User: Which part of its target, a DinB family protein from Neobacillus, does this 70-residue minibinder cover? These are the two chains I'm starting from.
Target sequence: MVHLDAMKEKLAETRFILLKEISSFTDEDLNRAPYQNTWSVGQIGIHLYLSELFFTKSIMYGLTKSTDQEYLPKQKPLQLLTDRSFKVKAPDLLLPGTGPFPKKQIIQMLEESRTKLLDVLNTIDDELVLTIKAAKHPFLGSLPLNQWVETVYLHEKRHLDQIREIKAVIL
Starting binder sequence: GLTAAEQYKKYVRYYKILKEHIKQLGSPSQYKFMQLVNYGMDNDDLTEESIYEIFEKFKGSSDDEDDYDF

Folding the sequences together gives this model.
Amino acid sequence: MVHLDAMKEKLAETRFILLKEISSFTDEDLNRAPYQNTWSVGQIGIHLYLSELFFTKSIMYGLTKSTDQEYLPKQKPLQLLTDRSFKVKAPDLLLPGTGPFPKKQIIQMLEESRTKLLDVLNTIDDELVLTIKAAKHPFLGSLPLNQWVETVYLHEKRHLDQIREIKAVIL
Amino acid sequence: GLTAAEQYKKYVRYYKILKEHIKQLGSPSQYKFMQLVNYGMDNDDLTEESIYEIFEKFKGSSDDEDDYDF
């Protein structure tokens, strides 16, 4: 059963916690990587921004494409998205660059990408369309659009856990 | 055929197998492994045996030491 309003609530809940965590860092600590060849919290913020733009474009693409009405897309198990012991390298398109990134800039970018996502979701009149239409996900294959929306907050939760681990190391 | 619930349960088993094996592969091989598995799932052409066969093709690949995961 698809509940778009419930998913929007999840998006807001996870984002609130994320912005609170990011806000708790100084600009200096935000840009400190805890180990060699790992992301700083600032870089994670940019990665989340790029990812949200990518997810938004994928949802838009899926909404505009015809689907085979005789073959509904299959719902996938999404627990791997929050399980950080399951690691796959980020696609090059979603790599954040080197920084440093001012905290204010990261927060503004995250607000921008969220606004773009919500603008798309607010155009949906019949939420059942989200289970009929799909787009290809780089790690999950053909993914119905309701699960693309779930991916946004599950992916954000995955990286929120990472941010909390970094906080514990550098404080 | 399979009900939606049975299909979902089958996918959960496949992802469990993926999780236990993907840690043993370097990052480039992880992409190829996931791509082949998802192709099989999307075309209803995947078995637990075929996942192991795909894994054996990539076993022993190099690993990078970076931690830039999705």

Model: In the modelled complex it covers a mixed surface. One side is rich in lysines (target Lys74, Lys76, Lys87, Lys89), and between them lie greasy residues (target Pro77, Phe86, Val88, Phe139). The binder's first helix runs over Lys74 to Phe86, its second reaches Lys87 to Val88 and Phe139 to Ser142, and its C-terminal tail settles near target Asn37 to Trp39 and a pocket lined by Phe55, Leu94 and His155. The structures and every shift in binding discussed here are computed; none has been measured.

User: What happens to binding of the target when the binder carries Leu18Asn + Gln30His?

Model: In the parent sequence, Leu18 on the first helix only grazes target Phe86. Gln30, on the second, hydrogen-bonds through its side chain to the backbone of target Lys87 and touches Val88. Binding probably deteriorates, and by a lot. The variant has no reliably modelled pose, so its new contacts can't be read. Losing the Gln30 hydrogen bond may contribute, but the two mutations can't be separated.

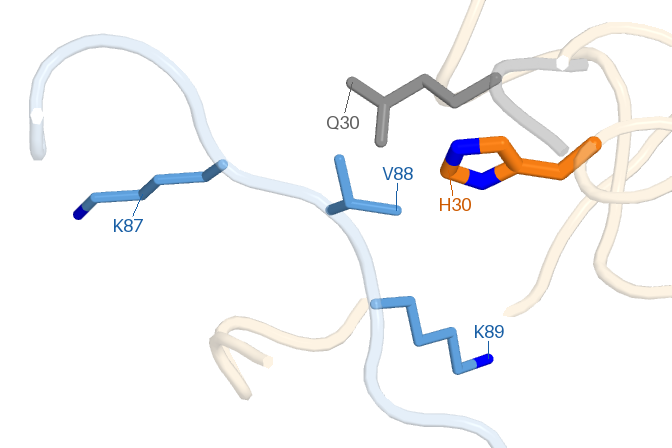
Close-up of Gln30His, with the old side chain gray, the new one orange, and target residues Lys87, Val88 and Lys89 blue. Throughout, dashed lines are the polar contacts of just the one model drawn; a bond that most other predictions lack is treated as absent in the text.

User: Is the Asp44Ala variant worth pursuing for binding?

Model: Asp44 sits in the loop after the second helix and forms a salt bridge with target Lys74. No, the variant is predicted to bind far worse, and its placement on the target becomes uncertain. The likely reason is charge: alanine has none to offer the lysine.

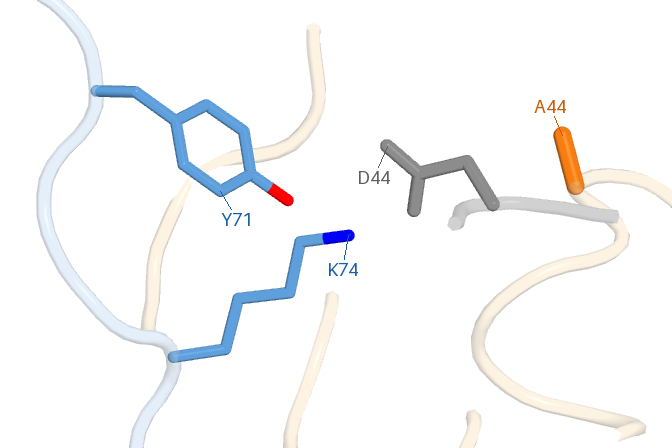
Close-up of Asp44Ala, laid onto the earlier design's pose, near target Tyr71 and Lys74.

User: Estimate whether Gln35Glu improves, impairs or maintains the predicted binding.

Model: Gln35, on the second helix, has no steady contact with the target. The mutation is predicted to improve binding, so Gln35Glu joins the parent sequence. Glu35 now forms a salt bridge with target Lys136, and that added pairing of opposite charges plausibly explains the gain.

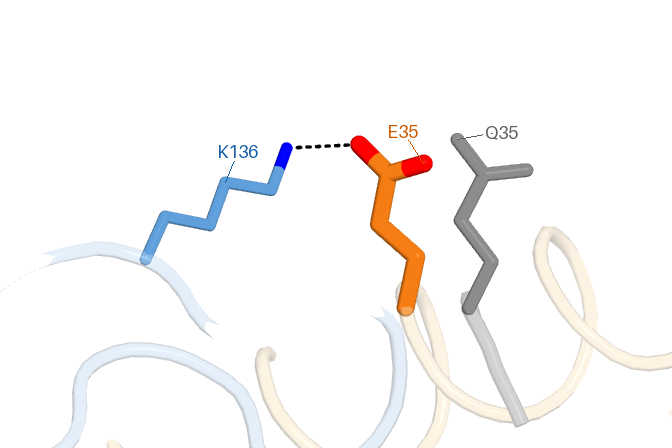
Close-up of Gln35Glu beside target Lys136.

User: What happens to binding when that parent also takes Asp67Leu?

Model: Asp67, in the C-terminal tail, pairs backbone to backbone with target Asn37 and forms a salt bridge with target Lys87. Binding probably deteriorates. Leu67 keeps no steady contact with the target, and the Gln30 hydrogen bond to the backbone of Lys89 disappears too. A greasy side chain seems a poor match for this polar spot. The parent stays as it was.

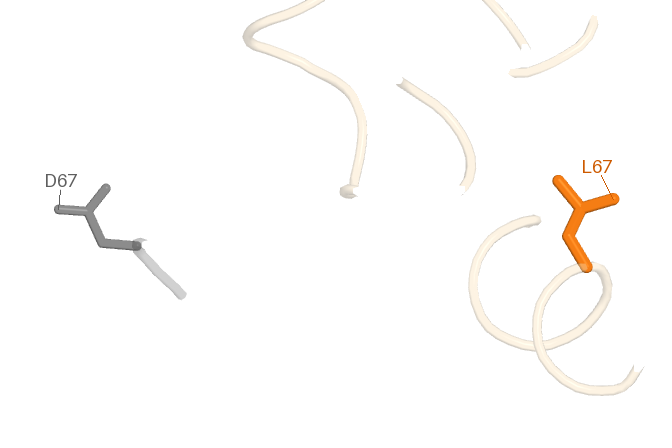
Close-up of Asp67Leu, with the old binder laid onto the new pose and no target residue near enough to be drawn.

User: Is the Asp67Glu + Phe70Asn variant worth pursuing for binding?

Model: Asp67 has the contacts just described. Phe70, the last residue, fills the pocket formed by target Phe55, Leu94, Phe139 and His155, while its backbone hydrogen-bonds to target His47, Val88, His155 and His159. No, it is expected to bind worse. Asn70 keeps some of the backbone bonds but loses the greasy packing, and Glu67 only brushes target Asn37 and Thr38. The small, polar Asn70 probably suits the pocket poorly, though the pair isn't tested apart.

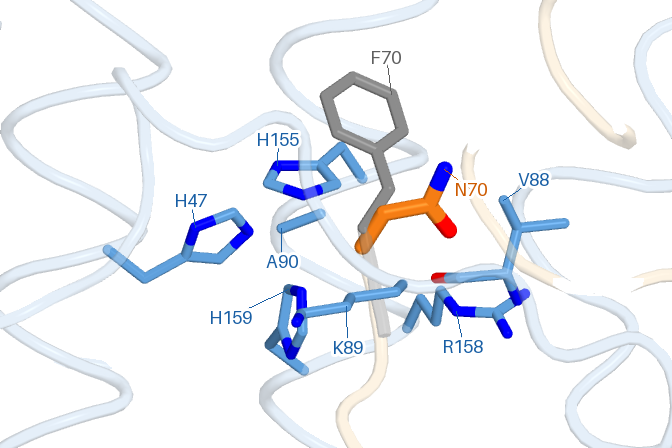
Close-up of Phe70Asn among target residues including His47, Val88, His155 and His159.

User: Estimate whether Asp42Phe improves, impairs or maintains the predicted binding.

Model: Asp42, near the end of the second helix, forms a salt bridge with target Lys76, and its backbone hydrogen-bonds to target Lys74. The mutation is predicted to impair binding severely, and no trustworthy pose remains. Phenylalanine can't replace the negative charge facing Lys76, which is the probable cause.

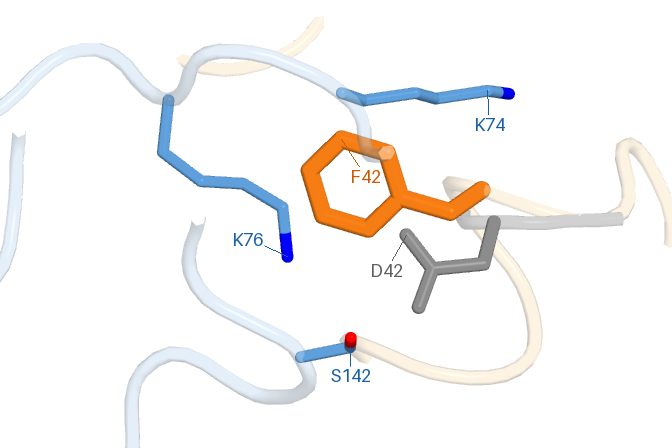
Close-up of Asp42Phe, laid onto the earlier design's pose, near target Lys74, Lys76 and Ser142.

User: What happens to binding when the binder carries Tyr15Trp?

Model: Tyr15, on the first helix, rests against target Leu80 and Phe86 and hydrogen-bonds to target Asp83. Binding probably stays about level, so the parent is kept. Trp15 touches the same residues and keeps the bond to Asp83. Both side chains are large aromatics that can hydrogen-bond, which likely makes them interchangeable here.

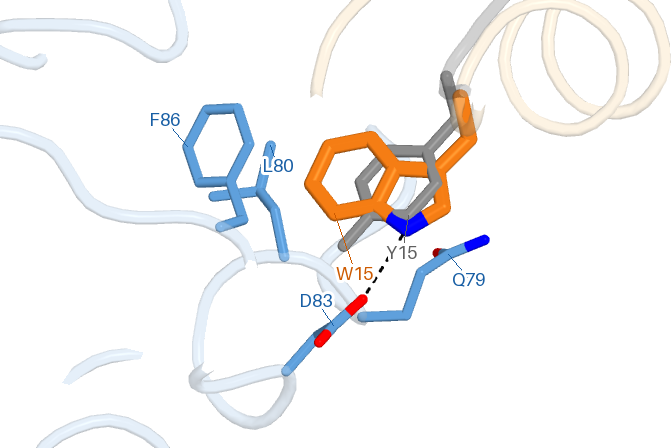
Close-up of Tyr15Trp near target Gln79, Leu80, Asp83 and Phe86.

User: Is the Leu18Gly + Asp69Ala variant worth pursuing for binding?

Model: Leu18 still only grazes target Phe86, and Asp69, in the tail, lies against target Lys87. No, it is predicted to bind much worse, with no dependable pose to examine. Since Leu18 touches the target so little, its glycine replacement may do harm by loosening the helix, but the share of each mutation is unknown.

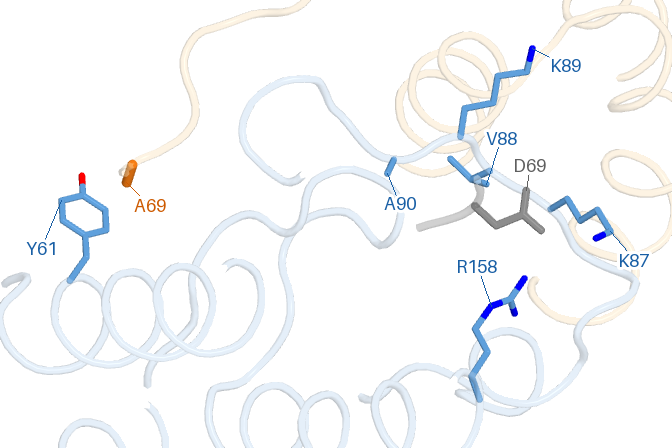
Close-up of Asp69Ala, laid onto the earlier design's pose, near target residues including Lys87, Val88 and Arg158.

User: Estimate whether Glu35Asn + Asp42Tyr + Asp69Gly + Phe70Leu improves, impairs or maintains the predicted binding.

Model: These four positions hold the salt bridges to target Lys136 (Glu35) and Lys76 (Asp42), the contact with target Lys87 (Asp69), and the tail's pocket packing (Phe70). The set is predicted to impair binding badly, and the pose is too uncertain to read. Three negative charges vanish from a binder facing many lysines, a plausible cause, but no single mutation can be blamed.

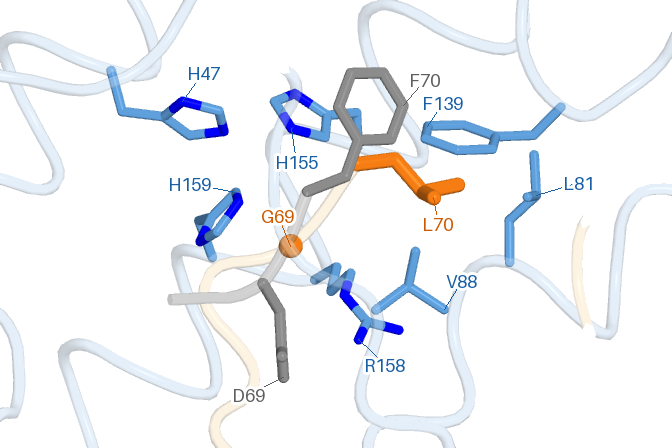
Close-up of Phe70Leu and Asp69Gly near target residues including Leu81, Val88, Phe139 and His155.

User: What happens to binding when the binder carries Met34Leu + Asp69Tyr?

Model: Met34, on the second helix, packs against target Phe139, and Asp69 against target Lys87. Binding is predicted to improve, and both mutations enter the parent sequence. Leu34 touches target Val88 as well as Phe139, while Tyr69 spreads over target Lys87, Val88 and Lys89. The larger aromatic surface at 69 may help, although the pair arrives together.

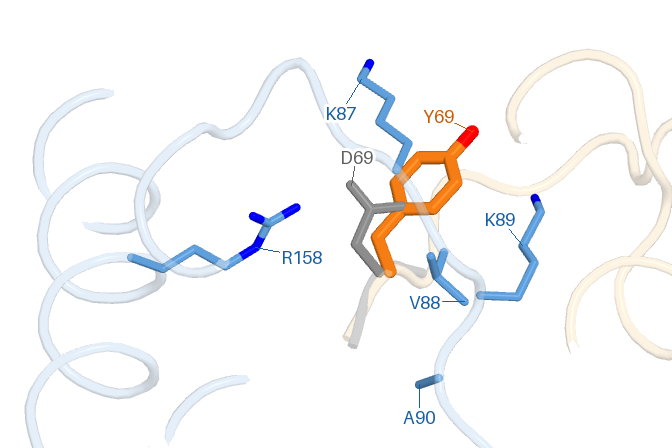
Close-up of Asp69Tyr near target residues including Lys87, Val88 and Lys89.

User: Is the Gln7Arg + Tyr31Thr variant worth pursuing for binding?

Model: Gln7, early in the first helix, packs against target Lys74. Tyr31, on the second, lies on target Val88, Pro91 and Phe139 and hydrogen-bonds to the backbone of Lys89. No, it is modelled as binding worse. Arg7 brings a positive charge close to Lys74, and Thr31 scarcely reaches Pro138 and Phe139. Repulsion at Lys74 is one likely factor, but the two effects aren't separated.

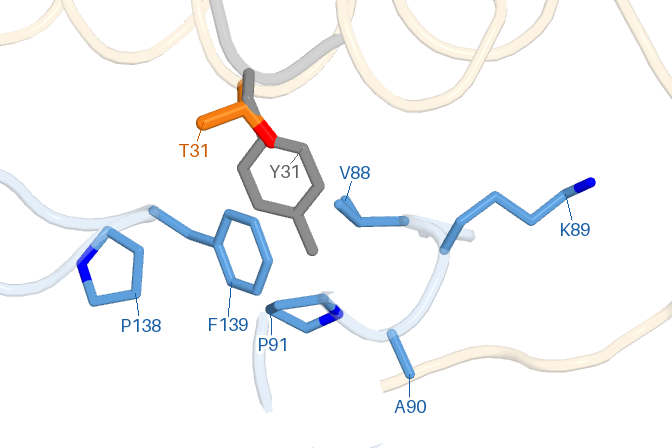
Close-up of Tyr31Thr near target residues including Val88, Lys89, Pro91 and Phe139.

User: Estimate whether Gln30Leu + Tyr68Phe improves, impairs or maintains the predicted binding.

Model: Gln30 now hydrogen-bonds to the backbone of both target Lys87 and Lys89 and touches Val88. Tyr68, in the tail, packs on target Asn37, Thr38 and Trp39 and pairs backbone to backbone with Ala90. The variant is predicted to impair binding. Phe68 keeps all of its predecessor's contacts, whereas Leu30 keeps only Val88. The lost hydrogen bonds at 30 are therefore the likelier cause, though not an isolated one.

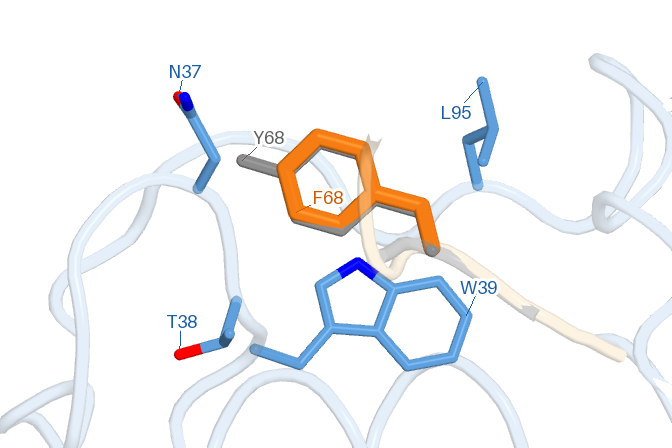
Close-up of Tyr68Phe near target Asn37, Thr38, Trp39 and Leu95.

User: What happens to binding when the binder carries Tyr69Leu?

Model: Tyr69 covers target Lys87, Val88 and Lys89. Binding probably deteriorates sharply. Leu69 makes no steady contact, and nearby the tail loses the Asp66 salt bridge to Lys89 and the Asp67 backbone pairing with Asn37. Leucine likely lacks the broad aromatic surface that holds this stretch in place.

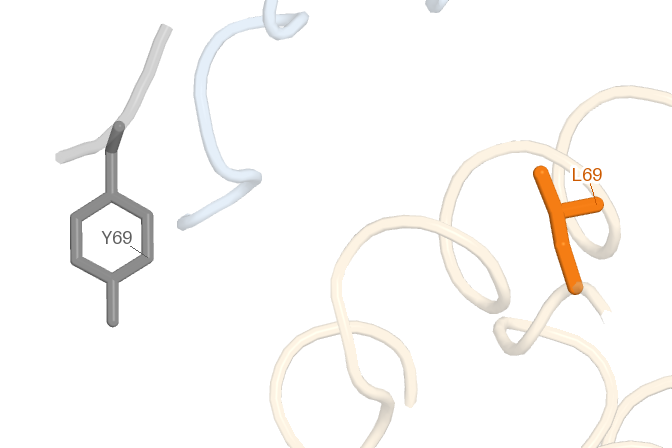
Close-up of Tyr69Leu, with the old binder laid onto the new pose and no target residue near enough to be drawn.

User: Is the Gln30Asn + Tyr31Lys variant worth pursuing for binding?

Model: Gln30 makes its two hydrogen bonds to the target backbone, and Tyr31 its packing on Val88, Pro91 and Phe139 plus a bond to the backbone of Lys89. No, it is expected to bind far worse, without a clear pose. Lys31 adds positive charge near target Lys87 and Lys89, a probable problem, but Gln30Asn may matter too.

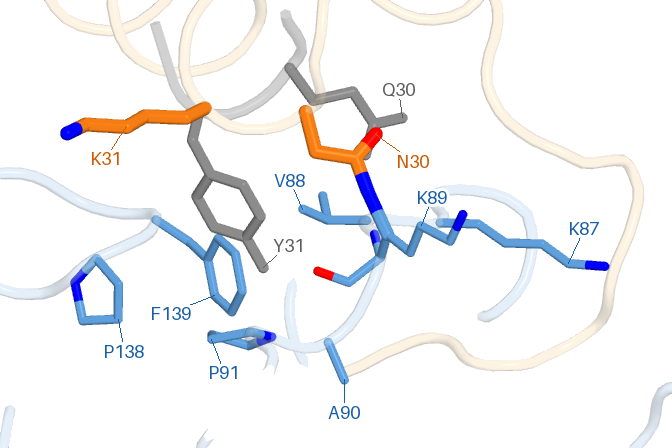
Close-up of Tyr31Lys and Gln30Asn near target residues including Lys87, Val88, Lys89 and Phe139.

User: Estimate whether Ser27Gly + Tyr31Thr + Asp67Asn + Tyr68Phe improves, impairs or maintains the predicted binding.

Model: Ser27, at the start of the second helix, packs on target Lys89. Tyr31 and Tyr68 have the contacts already described, and Asp67 pairs with the backbone of target Asn37 and touches Thr38. The set is predicted to improve binding, and all four mutations join the parent sequence. Asn67 and Phe68 keep their predecessors' contacts, and Phe70 gains target Leu81. Yet Gly27 and Thr31 hardly touch the target, so the contacts don't fully explain the gain or show which mutation matters.

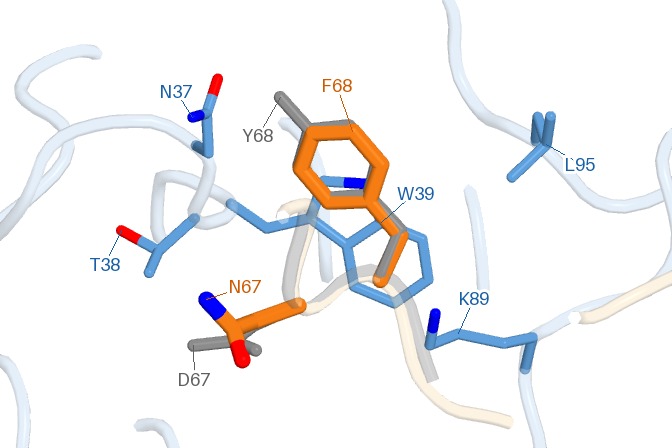
Close-up of Tyr68Phe and Asp67Asn near target Asn37, Thr38, Trp39, Lys89 and Leu95.

User: What happens to binding when the binder carries Tyr8Pro + Tyr11Thr + Val12Met + Asp44Glu?

Model: Tyr8, Tyr11 and Val12 line the first helix over target Pro77, with the tyrosines also touching Lys76 and Tyr11 reaching Lys74. Asp44 holds its salt bridge to Lys74. Binding probably deteriorates severely, and the pose can't be trusted. Proline tends to break helices, which may be much of the trouble, but the four changes aren't separated.

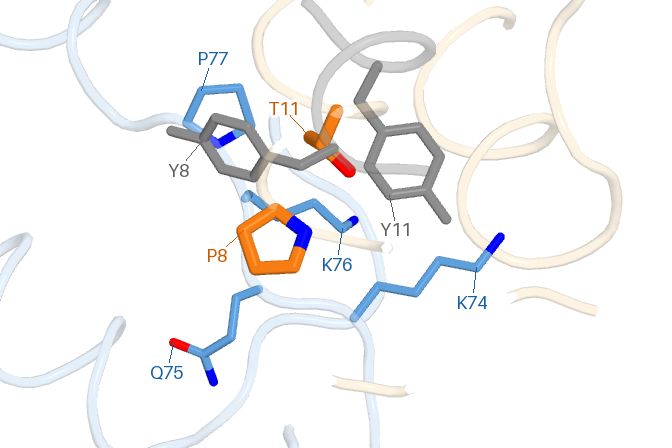
Close-up of Tyr11Thr and Tyr8Pro near target Lys74, Gln75, Lys76 and Pro77.

User: Which sequence is the best overall, then, and what does it carry?

Model: It is the parent sequence carrying Ser27Gly, Tyr31Thr, Met34Leu, Gln35Glu, Asp67Asn, Tyr68Phe and Asp69Tyr. It is predicted to bind far better than the starting design.
Best binder sequence: GLTAAEQYKKYVRYYKILKEHIKQLGGPSQTKFLELVNYGMDNDDLTEESIYEIFEKFKGSSDDEDNFYF

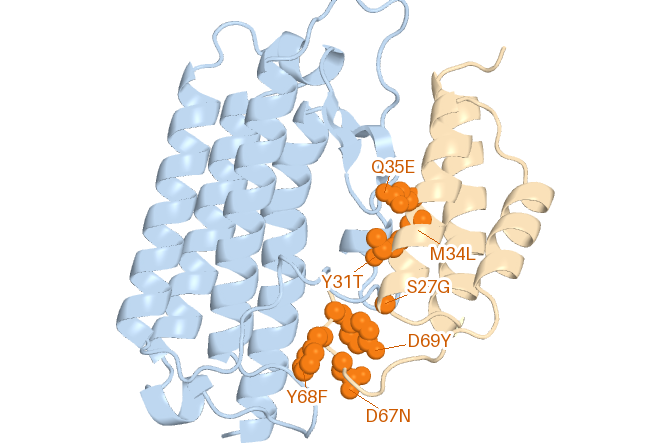
The whole final complex, with the target pale blue, the binder pale orange, and the side chains that differ from the start shown as orange spheres.

User: What does this target want from a binder?

Model: The predictions favor negative charge opposite the target's lysines. Asp44 facing Lys74 and Asp42 facing Lys76 both look essential in single changes, and Glu35 facing Lys136 is predicted to help on its own. Added positive charge at 7 or 31 appears only in variants predicted to lose, always with a partner, so avoiding it is sensible but unproven.

They also favor aromatic side chains in specific places. Position 69 wants tyrosine rather than leucine, and 15 accepts tyrosine or tryptophan. Phe70 suits the greasy pocket, with asparagine and leucine both failing there in company. Position 68 tolerates phenylalanine. Keep Tyr8, Tyr11 and Val12 over Pro77, since the only variant to alter them fails, though as a group.

Gln30 is best kept for its hydrogen bonds to the target backbone: histidine, leucine and asparagine all lose, each alongside another mutation. Position 67 favors a polar residue, as leucine alone is predicted to do harm, while asparagine is accepted within a winning set. Leu18 deserves caution despite its slight contact with the target, though it too changes only in company. Position 31 stays open, because threonine appears in both a losing and a winning variant.